# Substitutions in a minibinder against an ArsR family transcriptional regulator

The target is an ArsR family transcriptional regulator from Thermosphaera aggregans.

Target sequence: MPKEQAQQPATEKSKEVKIIAKQVFTLSDIEKNPRALKLLYVINNVGSISEKALQYLLYYMRESGVDFKYAFTTIGGVPSSRELLNEILSLKYVGLIESLPNRKIVLTGLGKEFLASHLNALSEEEKNLLNKALEDVKPKIVPIDAEVDIKLKRQSRR

Starting binder sequence: NEETEIERIFREFKERPQLEEVEEFGLMDSPNGEKDAREFLKMLLDDKSTEKVLRILKERRAQ

Predicted starting complex, target first:
Amino acid sequence: MPKEQAQQPATEKSKEVKIIAKQVFTLSDIEKNPRALKLLYVINNVGSISEKALQYLLYYMRESGVDFKYAFTTIGGVPSSRELLNEILSLKYVGLIESLPNRKIVLTGLGKEFLASHLNALSEEEKNLLNKALEDVKPKIVPIDAEVDIKLKRQSRR
Amino acid sequence: NEETEIERIFREFKERPQLEEVEEFGLMDSPNGEKDAREFLKMLLDDKSTEKVLRILKERRAQ
């Protein structure tokens, strides 16, 4: 059986000892991912949002003409995309977004700085399309976020 | 079947958020609850992590 632990590749000059374990991916990988940049733009625009509502948001935005190319399926009556779930985890992993105690997702300070320094990668036409779709879909998301808040409050009395 | 330390750290990193999403989505509350939760968890977690998270979810519900 192949071992999954990295072989100590060599006694590299204590650098491996001083460096926290290598990351699976980095901010540089996010810089090269236009879809992740658009996702950050969307999250920043709404301010905060539950992940359930974010799934619905991007699902409905496709119907409004803006398609992030996340493939959605329905699990337990909720649209869910493996690609979107994974992208959210990736953005959390590199520290650009975080979950608050109320489980809403927000951009971190680093995330806001990262988005601001990379906005030029999004064309004005693309931003206009995103803004239009967001304004059309936001009213549909508000009740979903509210239902999540109520559900989590009931669960917290355990 | 041994994984690298980086892979283990990332796998464990994913477990808590996925558990929280199952709770947020309310999947354990449906008639097919555990089946729906397992389907959701398997989207990003391997079999070991999926069953670990399901056990935690069931323990929380029993309290």

All structures and binding effects described here are computational predictions, not experimental measurements.

## Design 1: Q18L and K42P

The first design combines Q18L and K42P, and predicted binding worsens sharply. In the parent sequence, Q18 in helix 1 of the binder only grazes target L89, and K42 in helix 2 has no lasting contact with the target. The substituted binder cannot be placed reliably on the target. Proline lacks the backbone amide hydrogen that a helix needs, so distortion of helix 2 is a plausible cause, although the two substitutions are not tested separately. Neither is retained.

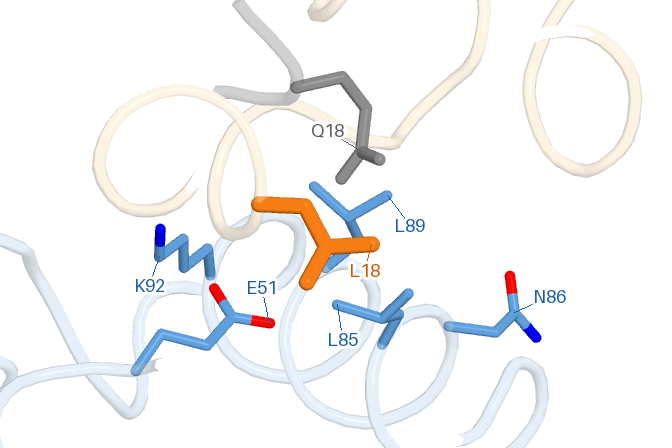
Q18L overlaid on the parent's pose near target L85, N86 and L89, with the old side chain in gray, the new one in orange and target residues in blue. Each close-up shows one of several predicted models, with close polar atoms joined by dashes; the description keeps to bonds found in a majority of the models.

## Design 2: E2D and E23F

E2D and E23F together render the binder much less potent in its predicted binding. Binder E2 lies in the N-terminal loop without a persistent target contact, whereas E23 in helix 1 forms a salt bridge with target R103. No dependable binding mode emerges for the new design. A bulky, uncharged ring may suit this basic patch poorly, but a contribution from E2D cannot be excluded. The parent sequence stands.

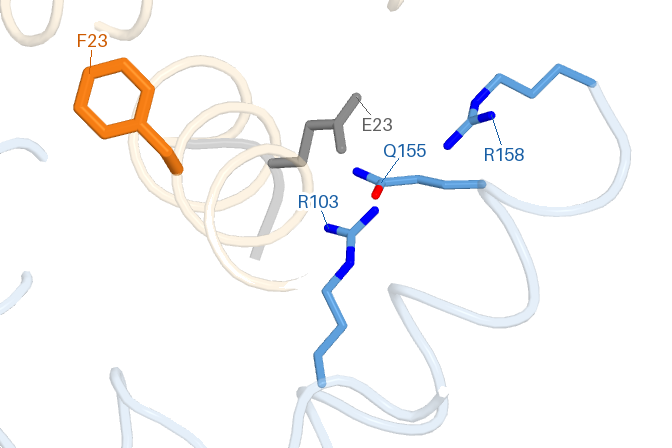
E23F overlaid on the parent's pose, with target R103, Q155 and R158.

## Design 3: E20H

With E20H, predicted binding goes down steeply. E20, in binder helix 1, rests against target R103 and shares a backbone hydrogen bond with it. With histidine here, the position of the binder becomes uncertain. The likely explanation is that a flexible, negatively charged side chain complements the arginine in a way that a mostly neutral imidazole ring cannot. E20 is kept.

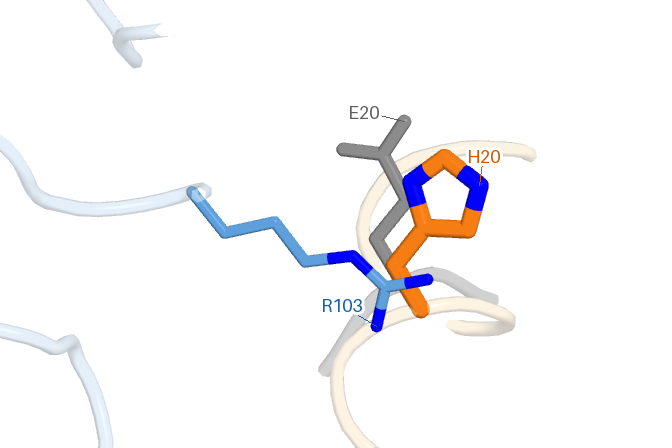
E20H beside target R103.

## Design 4: Q18F

Q18F is expected to strengthen the complex with the target. The original glutamine in binder helix 1 is in marginal contact with target L89, and the phenylalanine has no consistent target contact in this model. The differences appear nearby. Binder F13 gains contact with target L89 as binder P17 loses it, and the salt bridge to target R103 passes from binder E23 to E24. Binder M43 also loses contact with target S81.

The benefit may therefore be indirect, arising from how helix 1 settles against the target, but the contacts do not establish this. The Q18F design becomes the parent sequence.

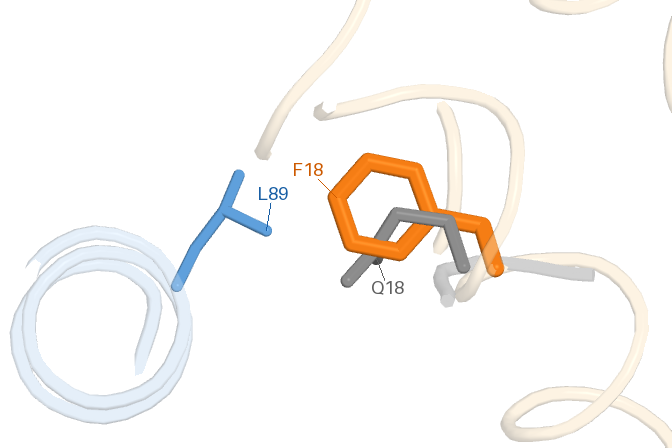
Q18F near target L89.

## Design 5: F10G and F40Y

For the combination of F10G and F40Y, predicted binding worsens greatly. F10, in binder helix 1, lies against a hydrophobic patch formed by target V24, F25 and Y93. Glycine gives up these contacts and only brushes target L89. In helix 2, binder F40 contacts target I75, S80 and L85, and tyrosine keeps I75 and L85 but not S80.

The binder shifts on the target, with its F25 losing target Q55 and its M43 regaining target S81. Replacing a well-seated ring with glycine, which also destabilizes helices, seems the larger disturbance, though the added tyrosine hydroxyl may contribute. Both substitutions are discarded.

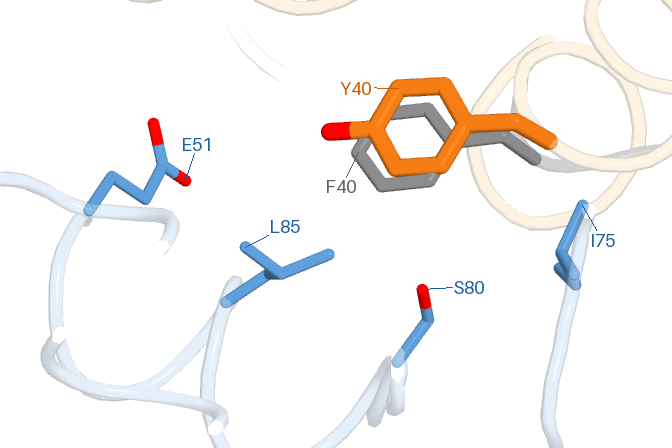
F40Y among target E51, I75, S80 and L85.

## Design 6: R61W

R61W leaves the binder far less potent in predicted binding. The position lies near the end of binder helix 3, and neither arginine nor tryptophan maintains a contact with the target, yet the binder's pose shifts. The contacts do not explain the size of the loss. The parent sequence is unchanged.

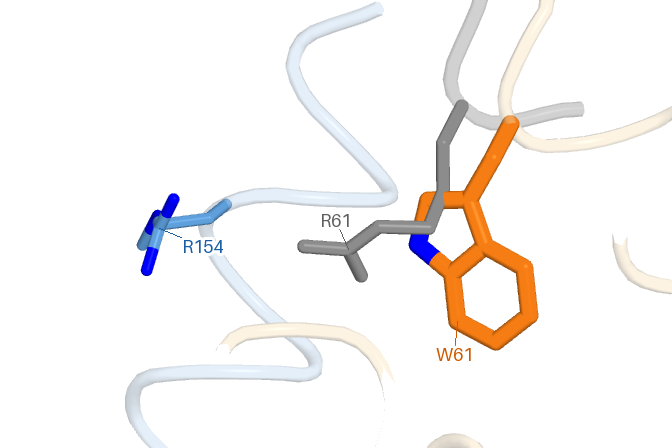
R61W shown with target R154.

## Design 7: F10V and E23Y

With F10V and E23Y, predicted binding drops markedly. In the parent sequence, binder F10 contacts target V24, F25 and Y93, while binder E23 only skims target K151. The design has no reliably predicted placement.

Valine is hydrophobic but probably too short to fill the space that phenylalanine occupies, which agrees with the F10G design. However, an aromatic residue at position 23 also accompanies the loss in Design 2, so either substitution could be responsible. Neither is carried forward.

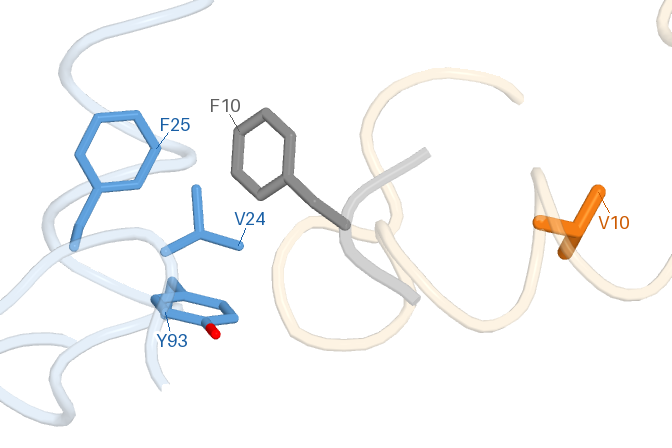
F10V overlaid on the parent's pose, with target V24, F25 and Y93.

## Design 8: I6R and P17F

I6R and P17F together are expected to strengthen the complex. Both lie in binder helix 1. At position 6, isoleucine contacts target K22, whereas arginine lies along target I20 and V24. At position 17, proline makes only glancing contact with target L89 and K92, whereas phenylalanine sits against E51, I88, L89 and K92. Binder E24 also gains contact with target E51, and binder M43 with target S81.

The new ring plausibly covers nonpolar surface that proline leaves open, and removing a proline may make the helix more regular. The gain nevertheless belongs to the pair, and both substitutions join Q18F in the parent sequence.

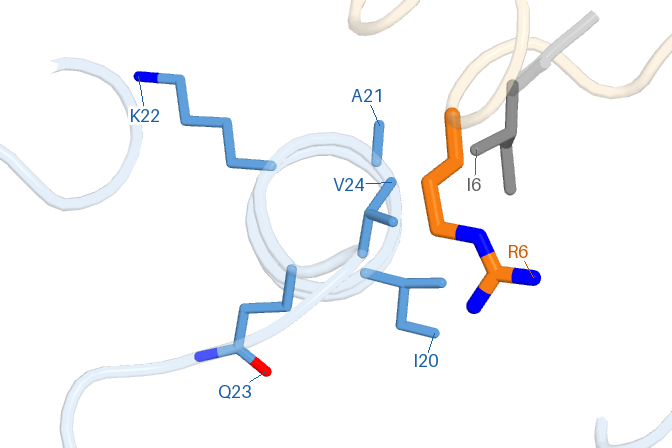
I6R beside the target segment from I20 to V24.

## Design 9: D29N

With the single substitution D29N, predicted binding worsens. D29, in the loop after binder helix 1, forms a salt bridge with target K151, while asparagine has no stable target contact. Because the two side chains are nearly the same size, the loss most likely reflects the missing negative charge. D29 is retained.

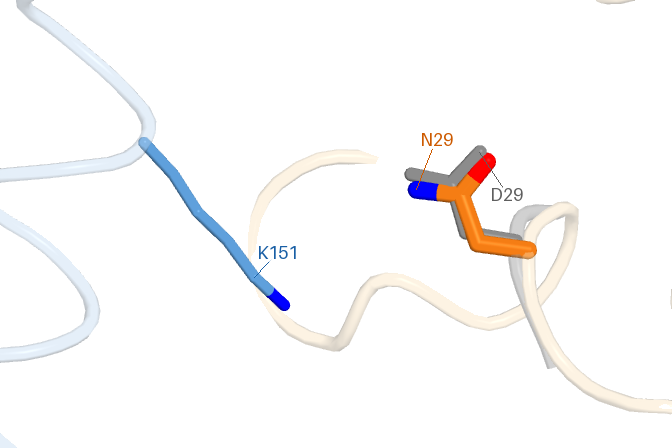
D29N near target K151.

## Design 10: E23D and A62L

E23D and A62L render the binder neither appreciably more nor less potent in predicted binding. Binder E23 is at the fringe of target K151. The shorter aspartate lies against target R103, forms a salt bridge with it and makes a backbone hydrogen bond with K151. Position 62, in binder helix 3, makes no sustained target contact as either residue.

Elsewhere, binder F18 gains target L89, but binder F40 and M43 lose target S80, and M43 also loses S81. These gains and losses may offset each other. Both acidic residues appear acceptable at position 23, and the parent sequence stays as it is.

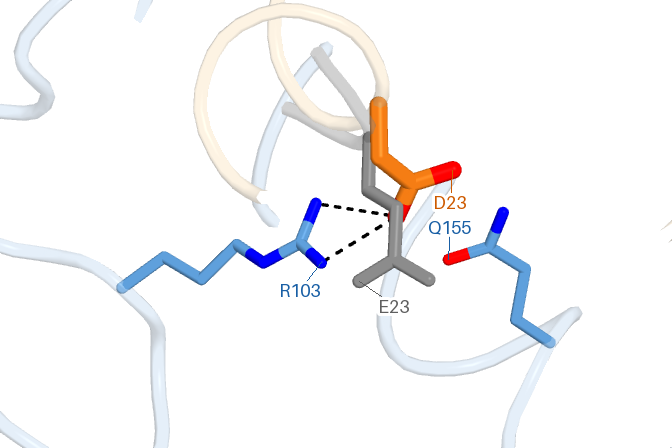
E23D with target R103 and Q155.

## Design 11: E39Q

With E39Q, predicted binding stays about where it is. Glutamate and glutamine at this position in binder helix 2 both rest against target I75. Contact with an isoleucine presumably depends on the aliphatic part of the side chain, which the two residues share, and not on charge. The substitution is not adopted.

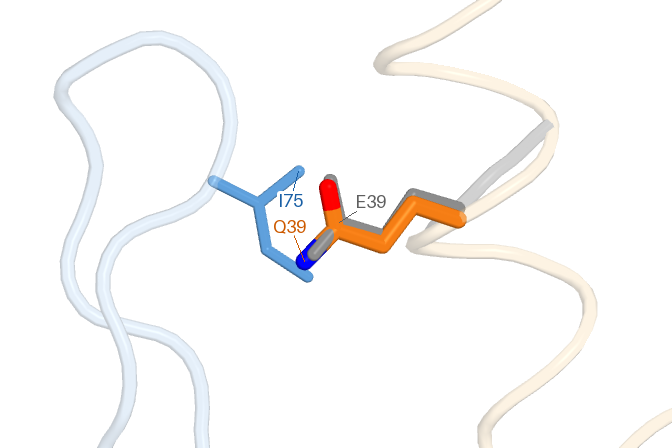
E39Q against target I75.

## Design 12: R6Q and R60V

R6Q and R60V are expected to leave the complex essentially unchanged in strength. Binder R6 contacts target I20 and V24, and glutamine instead contacts K22, as the original isoleucine does. Position 60, in binder helix 3, has no regular target contact before or after. Arginine thus appears dispensable at position 6, which suggests, without proving it, that P17F supplies most of the gain in Design 8. The parent sequence is kept.

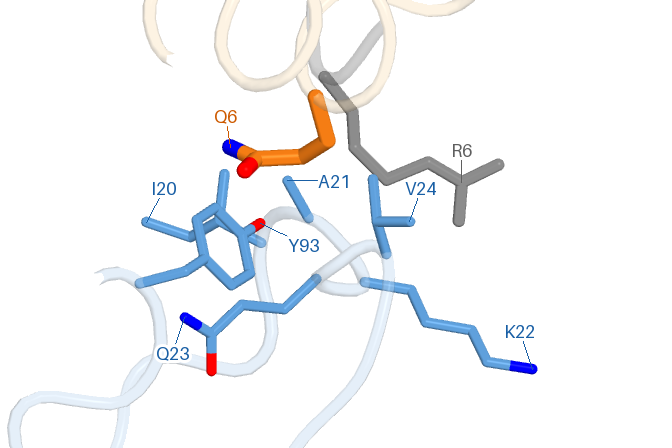
R6Q with target I20 to V24 and Y93.

## Design 13: E21V

In the case of E21V, predicted binding improves. E21, in binder helix 1, lies against target E51, placing two negative charges close together. Valine preserves the contact without the charge, so relief of repulsion is the probable source of the gain.

Binder F18 also comes into contact with target L89, and binder E20 forms a backbone hydrogen bond with target R103. In helix 2, binder M43 loses target S80 and S81, and binder L44 loses target N86. E21V is added to the parent sequence.

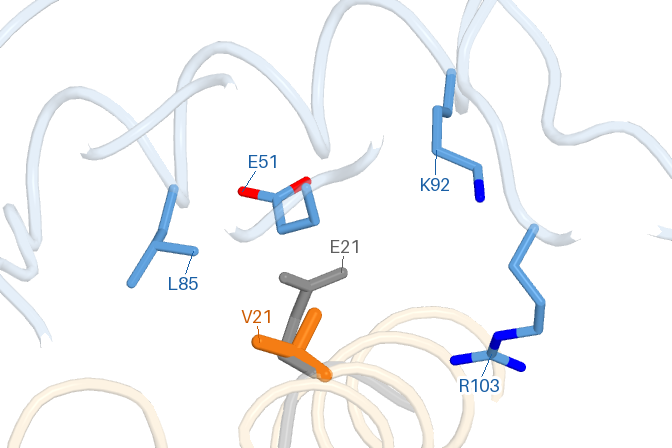
E21V among target E51, L85, K92 and R103.

## Design 14: L27A

L27A makes the binder less potent in predicted binding. Position 27 lies in the loop after binder helix 1, and both leucine and alanine are only in slight contact with target I75 and G76. Beyond the site, however, binder D36 loses target G76, binder E39 loses target I75, and binder E20 loses its salt bridge with target R103. Binder F17 and V21 gain contact with target L85.

The leucine may help to hold the loop and the start of helix 2 in position against the target. L27 is retained.

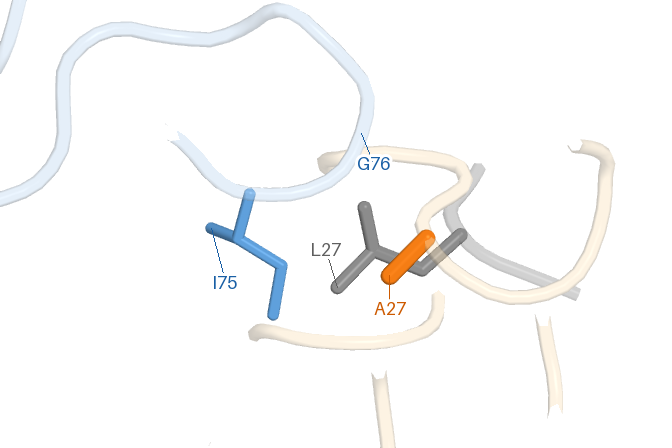
L27A near target I75 and G76.

## Design 15: F40M

With F40M, predicted binding stays roughly level. F40, in binder helix 2, contacts target I75, S80 and L85, whereas methionine keeps only I75. Binder L44 also loses target L85, and binder F18 loses target L89, but binder F17 and V21 now reach L85. The salt bridge with target R103 moves from binder E20 to E23. Helix 1 appears to take over the L85 contact that helix 2 gives up, which could account for the neutral result. The parent sequence keeps F40.

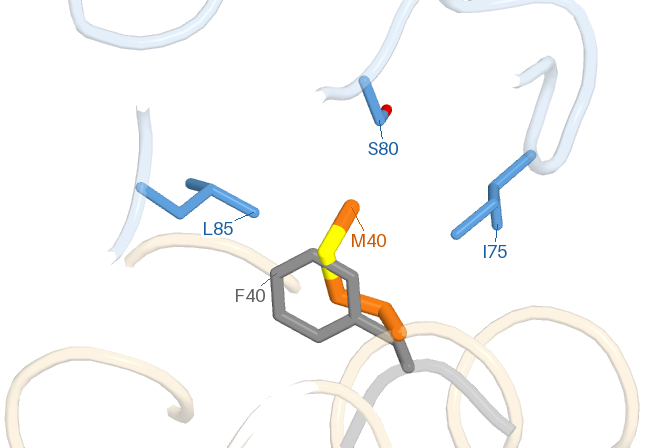
F40M with target I75, S80 and L85.

## Design 16: F40L

F40L is expected to leave the strength of the complex about the same. Leucine retains the contact with target I75 and loses those with S80 and L85. Binder F17 and V21 again gain target L85, and F17 also gains target E51. Binder F18 loses target L89, and binder E20 loses its salt bridge with target R103. Position 40 therefore seems to accept several nonpolar side chains, with neighboring residues compensating. The substitution is not carried forward.

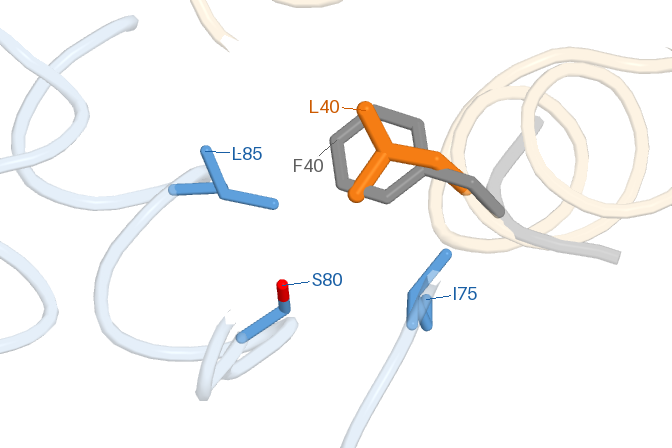
F40L with target I75, S80 and L85.

## The final design

The best design overall is Design 13, which carries I6R, P17F, Q18F and E21V. Its predicted binding is much stronger than that of the starting binder, and its interface is modelled with confidence.

Final binder sequence: NEETERERIFREFKERFFLEVVEEFGLMDSPNGEKDAREFLKMLLDDKSTEKVLRILKERRAQ

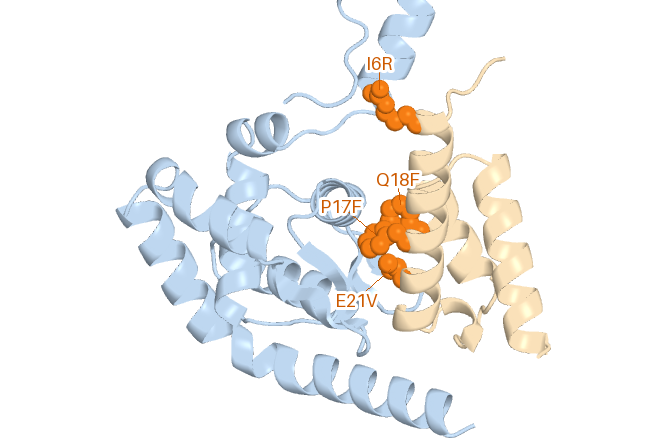
The final complex, with the target in pale blue, the binder in pale orange and side chains that differ from the start as orange spheres.

## What the predictions favor against this target

The predictions favor large hydrophobic side chains along binder helix 1. In the final model, binder F10, F13, F17 and F18 cover a surface formed by target F25, L85, I88, L89, K92 and Y93, and binder K14 adds contact with L89. Binder F25 lies against target E51, K52, Q55 and V78. In helix 2, binder F40, M43 and L44 together cover target I75, S80, R82 and L85. Position 40 tolerates methionine or leucine, position 39 needs no charge, and position 6 appears permissive.

Around this nonpolar surface, the predictions favor matched charges: an acidic residue at binder position 20 for target R103, another at position 29 for target K151, and an uncharged residue such as valine at position 21 beside target E51. Binder E24 adds hydrogen bonds to the backbone of target E51 and K52.

The predictions disfavor removing the charge at position 20 or 29, shortening L27 to alanine, and placing tryptophan at position 61. Small residues at position 10, aromatic residues at position 23 and proline within helix 2 are also best avoided, although each is seen only alongside another substitution.